Scientist: Which surface of the bacterial acyl-CoA thioester hydrolase YbgC does this antibody Fv cover?

Colleague: A helix face, the neighbouring strands and the C-terminal end, mostly through CDR-H3. All structures and binding effects here are computed, not measured.

Scientist: The target is: MVYHASYVAFYERARTEMLRHHHFSQQVLLAERVAFVVRKMTLEYYAPARLDDMLEVQTEITSMRGTALVFTQRIVNAENTLLNEAEVLIVCVDPLKMKPRALPKSIVAEFKQ

The starting Fv is: VH: QVQLVQSGAEVKKPGSSVKVSCKASGGSSSLPSISWVRQAPGQGLEWMGWINTYNGYTNYAQKFQGRVIITADESSNTAYMELNSLKSEDTAVYYCAKPPSNSFSIGRRPPGGEFAIWGQGTMVTVSS VL: DIVLTQTPLSLPVSLGDQASISCRSSQSLLKRNANILFHWYLQKPGQSPKLLIYKASNRASGVPDRFSGSGSGTDFTLKISRVEAEDLGVYFCSQESQSGTITFGAGTKLELK

Predicted structure:
Amino acid sequence: MVYHASYVAFYERARTEMLRHHHFSQQVLLAERVAFVVRKMTLEYYAPARLDDMLEVQTEITSMRGTALVFTQRIVNAENTLLNEAEVLIVCVDPLKMKPRALPKSIVAEFKQ
Amino acid sequence: QVQLVQSGAEVKKPGSSVKVSCKASGGSSSLPSISWVRQAPGQGLEWMGWINTYNGYTNYAQKFQGRVIITADESSNTAYMELNSLKSEDTAVYYCAKPPSNSFSIGRRPPGGEFAIWGQGTMVTVSS
Amino acid sequence: DIVLTQTPLSLPVSLGDQASISCRSSQSLLKRNANILFHWYLQKPGQSPKLLIYKASNRASGVPDRFSGSGSGTDFTLKISRVEAEDLGVYFCSQESQSGTITFGAGTKLELK
Repeated sequence: MVYHASYVAFYERARTEMLRHHHFSQQVLLAERVAFVVRKMTLEYYAPARLDDMLEVQTEITSMRGTALVFTQRIVNAENTLLNEAEVLIVCVDPLKMKPRALPKSIVAEFKQ
Repeated sequence: QVQLVQSGAEVKKPGSSVKVSCKASGGSSSLPSISWVRQAPGQGLEWMGWINTYNGYTNYAQKFQGRVIITADESSNTAYMELNSLKSEDTAVYYCAKPPSNSFSIGRRPPGGEFAIWGQGTMVTVSS
Repeated sequence: DIVLTQTPLSLPVSLGDQASISCRSSQSLLKRNANILFHWYLQKPGQSPKLLIYKASNRASGVPDRFSGSGSGTDFTLKISRVEAEDLGVYFCSQESQSGTITFGAGTKLELK
């Protein structure tokens, strides 16, 4: 069985890779004085994963408001069985001041549906 | 906004191949996942397959398995669809399309199938 | 493969009419990961398709509220409360299977009487 805290790492990696794939690397974000801090994370554990399972991490930005993003994320196995689901509240901060700041317009424009 | 710009119209002979390009352009351009959909004249939409550009995995409709190759070049923000062994019934407009930018997938299956952005289409005519 | 059957294939209307388009799936489209992967598109003459409704009932960005989608299982409906000239064209339903394959309905042409 996959250790329950490992799902947190899987979800974080997926969010980081999503941003990088859209050209919001850590270096780009830092240059724009943007950092993201997890404020709240809620996980639901539906079924166990085996250590050798081929897992899919699905990631969606479901809300953008003021200084905050909400990600809805899911982990499914090769049979497309839902194993885990997370809601992640992330706050945009100025990394020099460590205070909340507005989401950059470039991020809002890129991920708005 | 991201735009998908496709290569120009092509006229091909039966038995040959075609390779259509689809370039993502615009502000914070990215090529997260690309599907290919075709439409024969006067007909409906037919999904051909897609590529997850994060990991390079592809999924093809059974009808096109063995004849279609979908690839991506992240350095140029361009996806390609190659259809081999062309027949007259392959005459169609070929579209590329992408899901909304707010979705992402790590794994074999690509992100969602709601196609928010479409290319302008590429007419491919197969005639002797 | 899941077959989507649209009715009617042609829908003559006058401007201002209410219009209703049905799409029936050959298999139940049960929720997958809390989502029904069923969508509606409009293709105007000479244009690429445009997403109208995603996940059965959500309007895509910029789609007027006169468009609404509903349904579950095998039966899905798109409604237009007051048809405008810009609404004329061909409407397609689509679905994504658990294996990740996508199929479209044959289309419904909304046209003036």

Numbering is sequential along each chain. HC and LC mark the binder's heavy and light chains; other residues are the target's. Are HC S28L and HC E114R together better, worse or equivalent?

Colleague: Better, by prediction, so both stay. In CDR-H3, HC E114 has no steady contact, whereas arginine forms a salt bridge with E60. In CDR-H1, the leucine only grazes E110. The charge reversal is the likelier cause, though neither change is isolated.

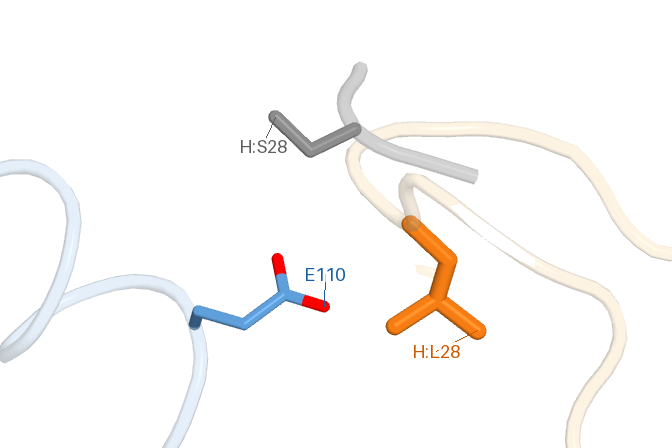
HC S28L beside E110, with the old side chain gray, the new one orange and the target blue. Each close-up shows one of several predicted models, with close polar atoms joined by dashes; the text goes by what most predictions agree on, which may be fewer bonds.

Scientist: Does LC I36L, in CDR-L1, reduce affinity?

Colleague: No, it raises predicted affinity and is carried forward. Isoleucine makes no lasting contact, while leucine packs against R74. Branching farther from the backbone may help it reach the arginine's hydrocarbon stem.

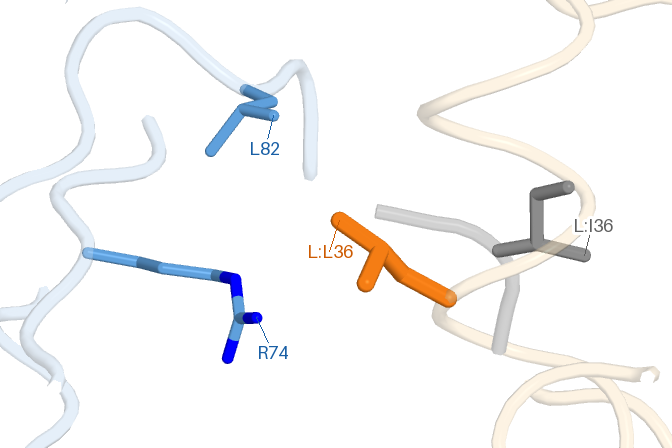
LC I36L with R74 and L82.

Scientist: What is your verdict on HC F104W with LC Q98S?

Colleague: Unfavourable; predicted binding goes down. HC F104, in CDR-H3, lies against helix residues E17, M18 and H21, and tryptophan loses E17. In CDR-L3, the shorter serine gives up glutamine's packing and hydrogen bond with E79. Either could be responsible.

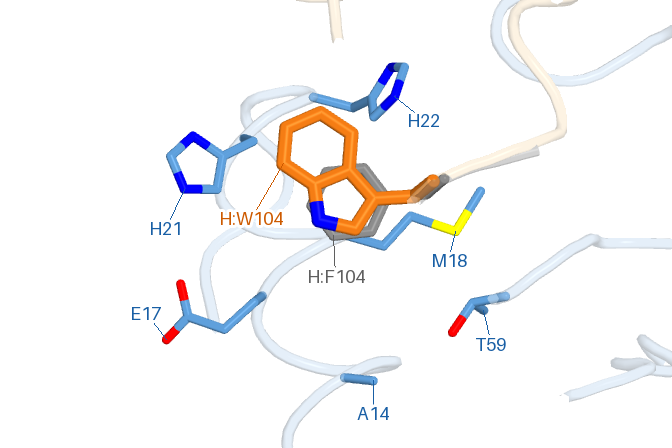
HC F104W with E17, M18 and H21.

Scientist: Is the variant with HC S29Y, HC R109E, HC G112N and LC R32Y a downgrade from the best design so far?

Colleague: Yes, a large predicted downgrade, with no reliable pose. Beforehand, HC R109 forms a salt bridge with E56, and LC R32 rests on Y46 and L82. Glutamate might repel E56, but that cannot be separated from the other changes.

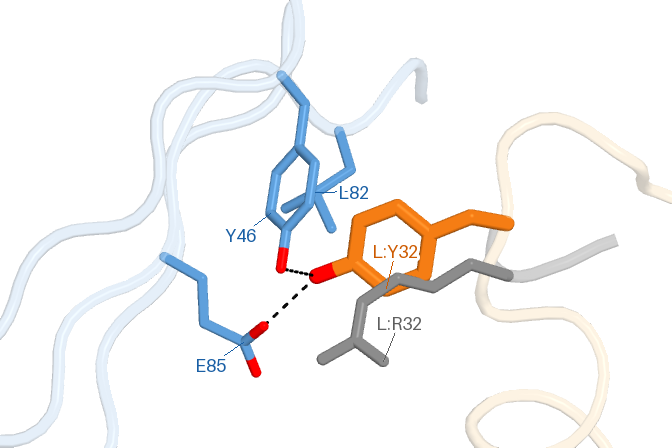
LC R32Y with Y46, L82 and E85.

Scientist: How does HC F104W compare on its own?

Colleague: It probably underperforms the best design so far. The modelled backbone bond to T59 survives, but the ring's E17 contact goes, as does the hydrogen bond from HC Y54 to E17. The bulkier ring may fit this helix face less well.

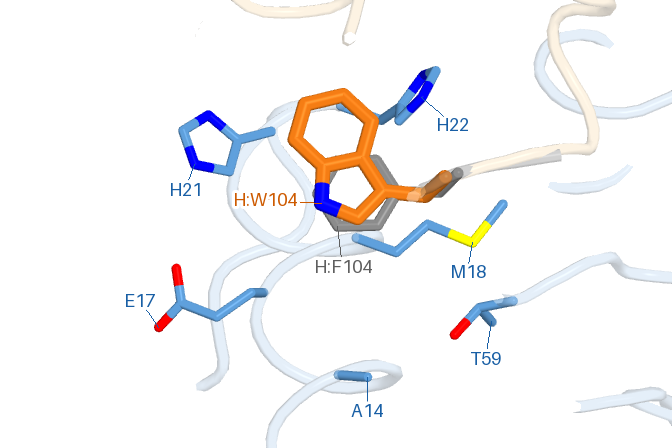
HC F104W with E17, M18, H21 and T59.

Scientist: Take HC S103R, HC F104S, LC N33R and LC L37M. Better, worse or equivalent?

Colleague: Far worse in the prediction, and the pose is too uncertain to read. Serine removes the ring that covers the helix, a plausible cause. However, the LC changes also replace residues that touch N80.

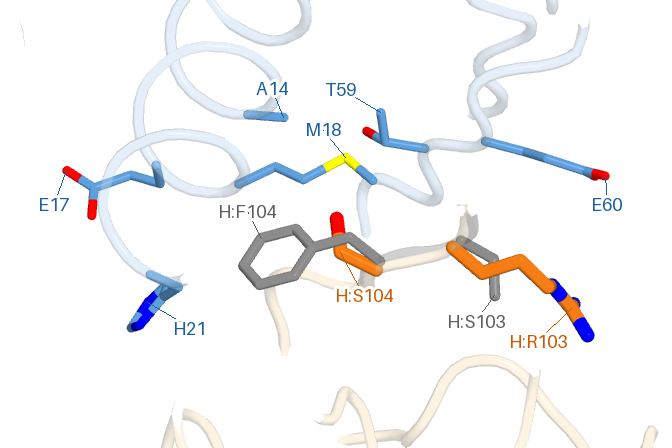
HC F104S and HC S103R with M18, H21 and E60.

Scientist: Does HC F104Y reduce affinity?

Colleague: Yes, predicted affinity falls. Tyrosine keeps phenylalanine's contacts and adds a hydrogen bond to H21, while HC S101 loses Q113 and LC N33 loses N80. Perhaps accommodating the hydroxyl costs more than its bond returns.

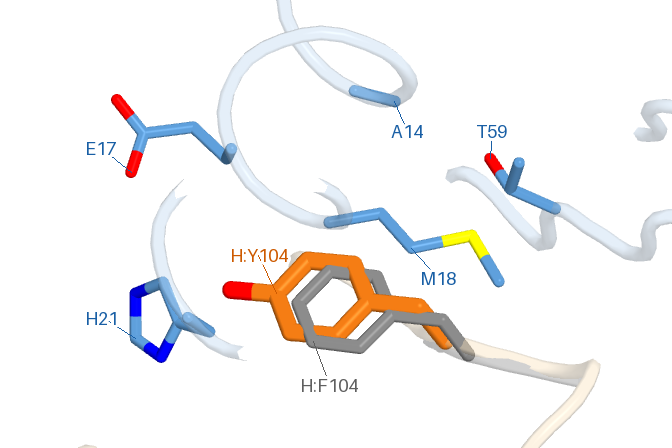
HC F104Y with E17, M18 and H21.

Scientist: What verdict would you give HC L28I, HC I106F, LC L37F and LC S97T?

Colleague: Strongly unfavourable; modelled binding drops sharply. Phenylalanine at HC 106 gains R13 but loses isoleucine's packing and backbone bond with V57. LC 97 loses its hydrogen bond to N80, HC 28 drifts out of contact, and LC 37 still touches N80. No single culprit is established.

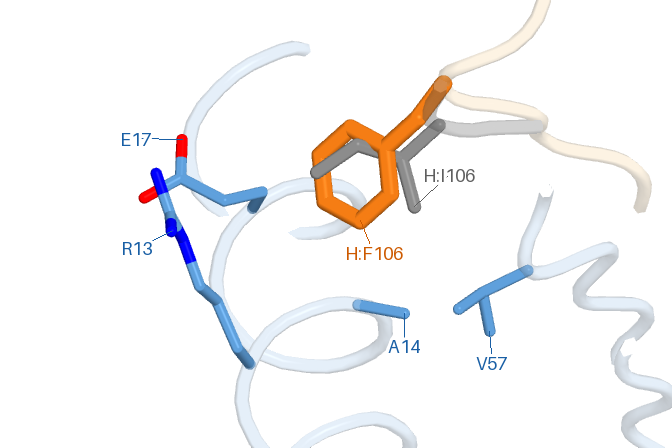
HC I106F with R13, A14, E17 and V57.

Scientist: Is HC N102V, in CDR-H3, a downgrade?

Colleague: Yes, a large one by prediction. Asparagine bonds to the I61 backbone through both its own backbone and its side chain. Valine keeps only the former and packs against E60, I61, F111 and Q113. That packing apparently cannot replace a polar partner for the strand.

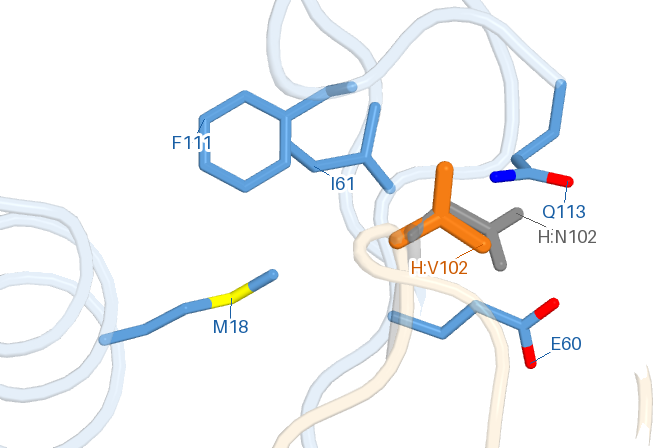
HC N102V with E60, I61, F111 and Q113.

Scientist: How do the reversions HC L28S and LC L36I compare?

Colleague: They probably underperform the best design so far. Serine gains a modelled hydrogen bond to E110, but isoleucine loses R74, consistent with the earlier advantage of leucine at LC 36.

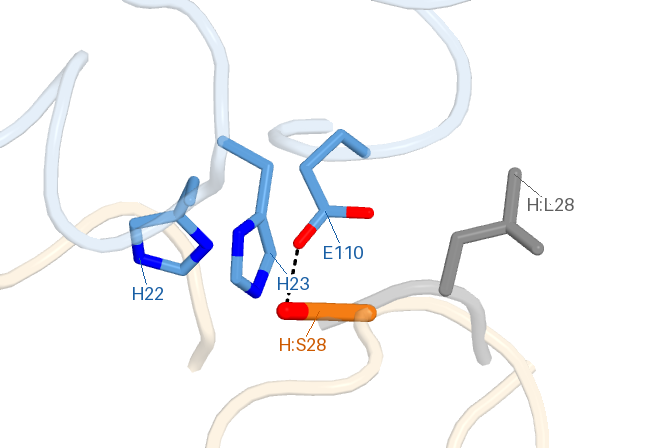
HC L28S with H22, H23 and E110.

Scientist: Is HC S29T, in CDR-H1, better, worse or equivalent?

Colleague: About equivalent in predicted binding, so serine stays. It merely brushes H22 and E110, whereas threonine hydrogen-bonds with H22, H23 and E110. The contacts don't explain why nothing is gained.

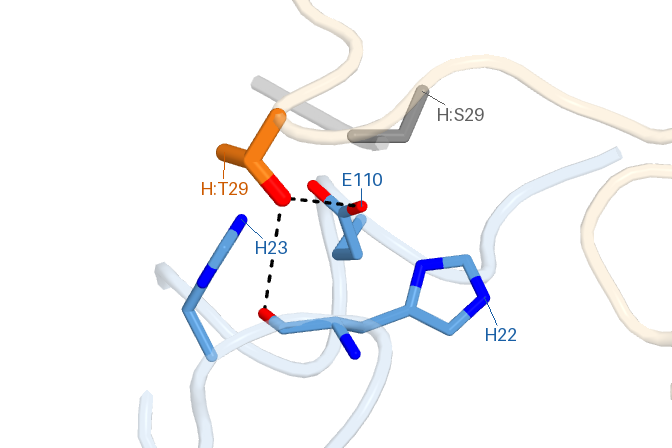
HC S29T with H22, H23 and E110.

Scientist: Do HC L28S, HC S29E, HC G107R and LC S97A reduce affinity?

Colleague: Yes, predicted affinity falls steeply. The CDR-H1 positions remain marginal contacts, arginine adds packing on L55 and E56, and alanine loses the hydrogen bond to N80. Glutamate near E110 could be repulsive, or the CDR-H3 loop may need glycine's flexibility.

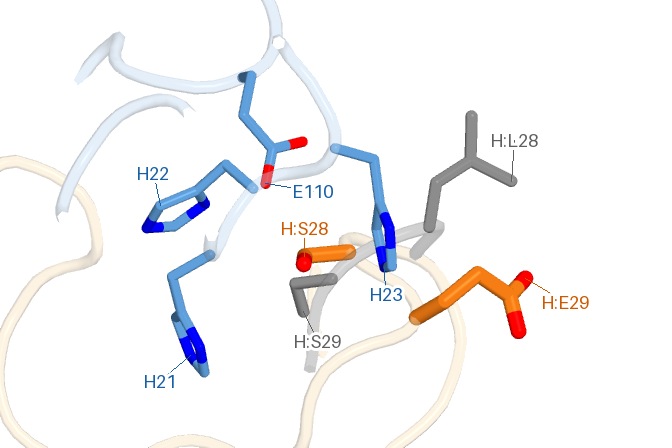
HC S29E and HC L28S with H22, H23 and E110.

Scientist: What is your verdict on HC P32L, HC S103L, HC I106Q and LC N33L?

Colleague: Favourable; predicted binding goes up, and this becomes the best design so far. HC 103 goes from a glancing contact to packing on E60, and LC 33 trades its N80 hydrogen bond for packing on L82. HC 32 has no steady contact either way. Glutamine at HC 106 keeps A14 but loses E17 and V57, so the V57 backbone bond appears dispensable. The new leucine contacts may help, but the gain belongs to the set.

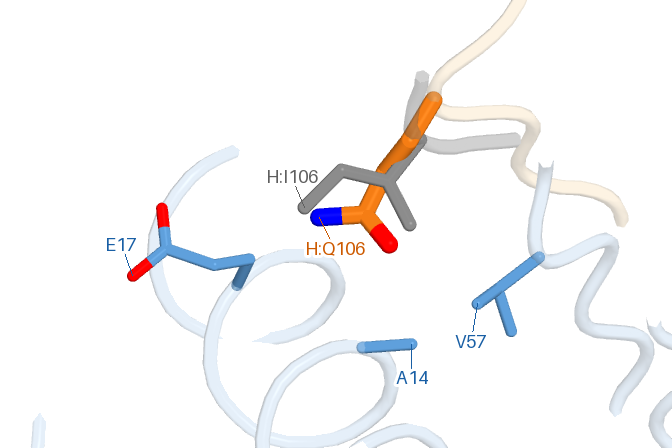
HC I106Q with A14, E17 and V57.

Scientist: Is HC F104W a downgrade on this background?

Colleague: Yes, a predicted downgrade. Tryptophan now keeps all of phenylalanine's contacts and reaches A14, which HC Q106 loses. Losing E17 therefore cannot be the whole explanation for its earlier results; crowding is plausible.

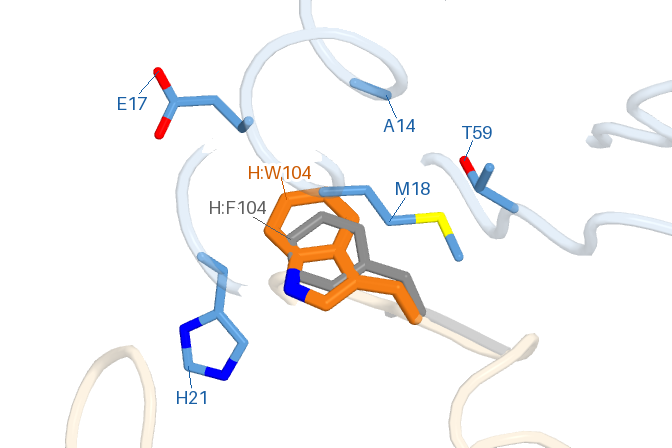
HC F104W with A14, E17, M18 and H21.

Scientist: Which design is best overall?

Colleague: The one carrying HC S28L, P32L, S103L, I106Q and E114R, with LC N33L and I36L. It is predicted to bind far better than the start, with moderate confidence in the interface.

Its sequence is: VH: QVQLVQSGAEVKKPGSSVKVSCKASGGLSSLLSISWVRQAPGQGLEWMGWINTYNGYTNYAQKFQGRVIITADESSNTAYMELNSLKSEDTAVYYCAKPPSNLFSQGRRPPGGRFAIWGQGTMVTVSS VL: DIVLTQTPLSLPVSLGDQASISCRSSQSLLKRLANLLFHWYLQKPGQSPKLLIYKASNRASGVPDRFSGSGSGTDFTLKISRVEAEDLGVYFCSQESQSGTITFGAGTKLELK

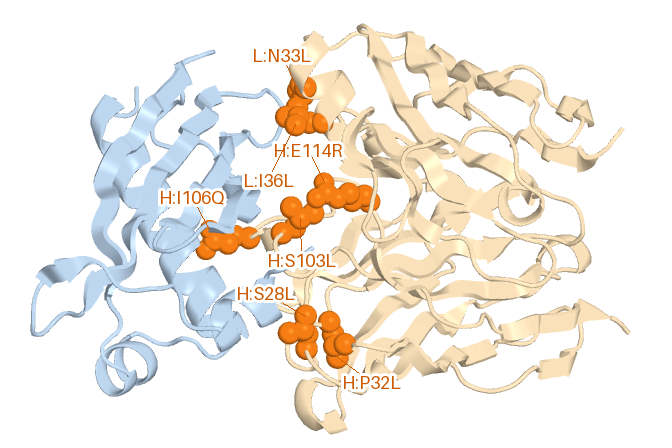
The final complex, with the target pale blue, the binder pale orange and the side chains that differ from the start as orange spheres.

Scientist: What does this target want from a binder?

Colleague: The predictions favour a CDR-H3 that hydrogen-bonds to the backbone at T59 and I61, with asparagine at HC 102 and phenylalanine at HC 104 covering E17, M18 and H21. They also favour leucine at LC 36 against R74.

Less directly, they support positive side chains near acidic residues: HC R114 and LC K55 at E60, HC R109 near E56, and LC R32 at E85. Leucines at HC 103 and LC 33 have support only from a combined variant.

They argue against tryptophan or tyrosine at HC 104, valine at HC 102, and assuming that extra hydrogen bonds from CDR-H1 will improve binding.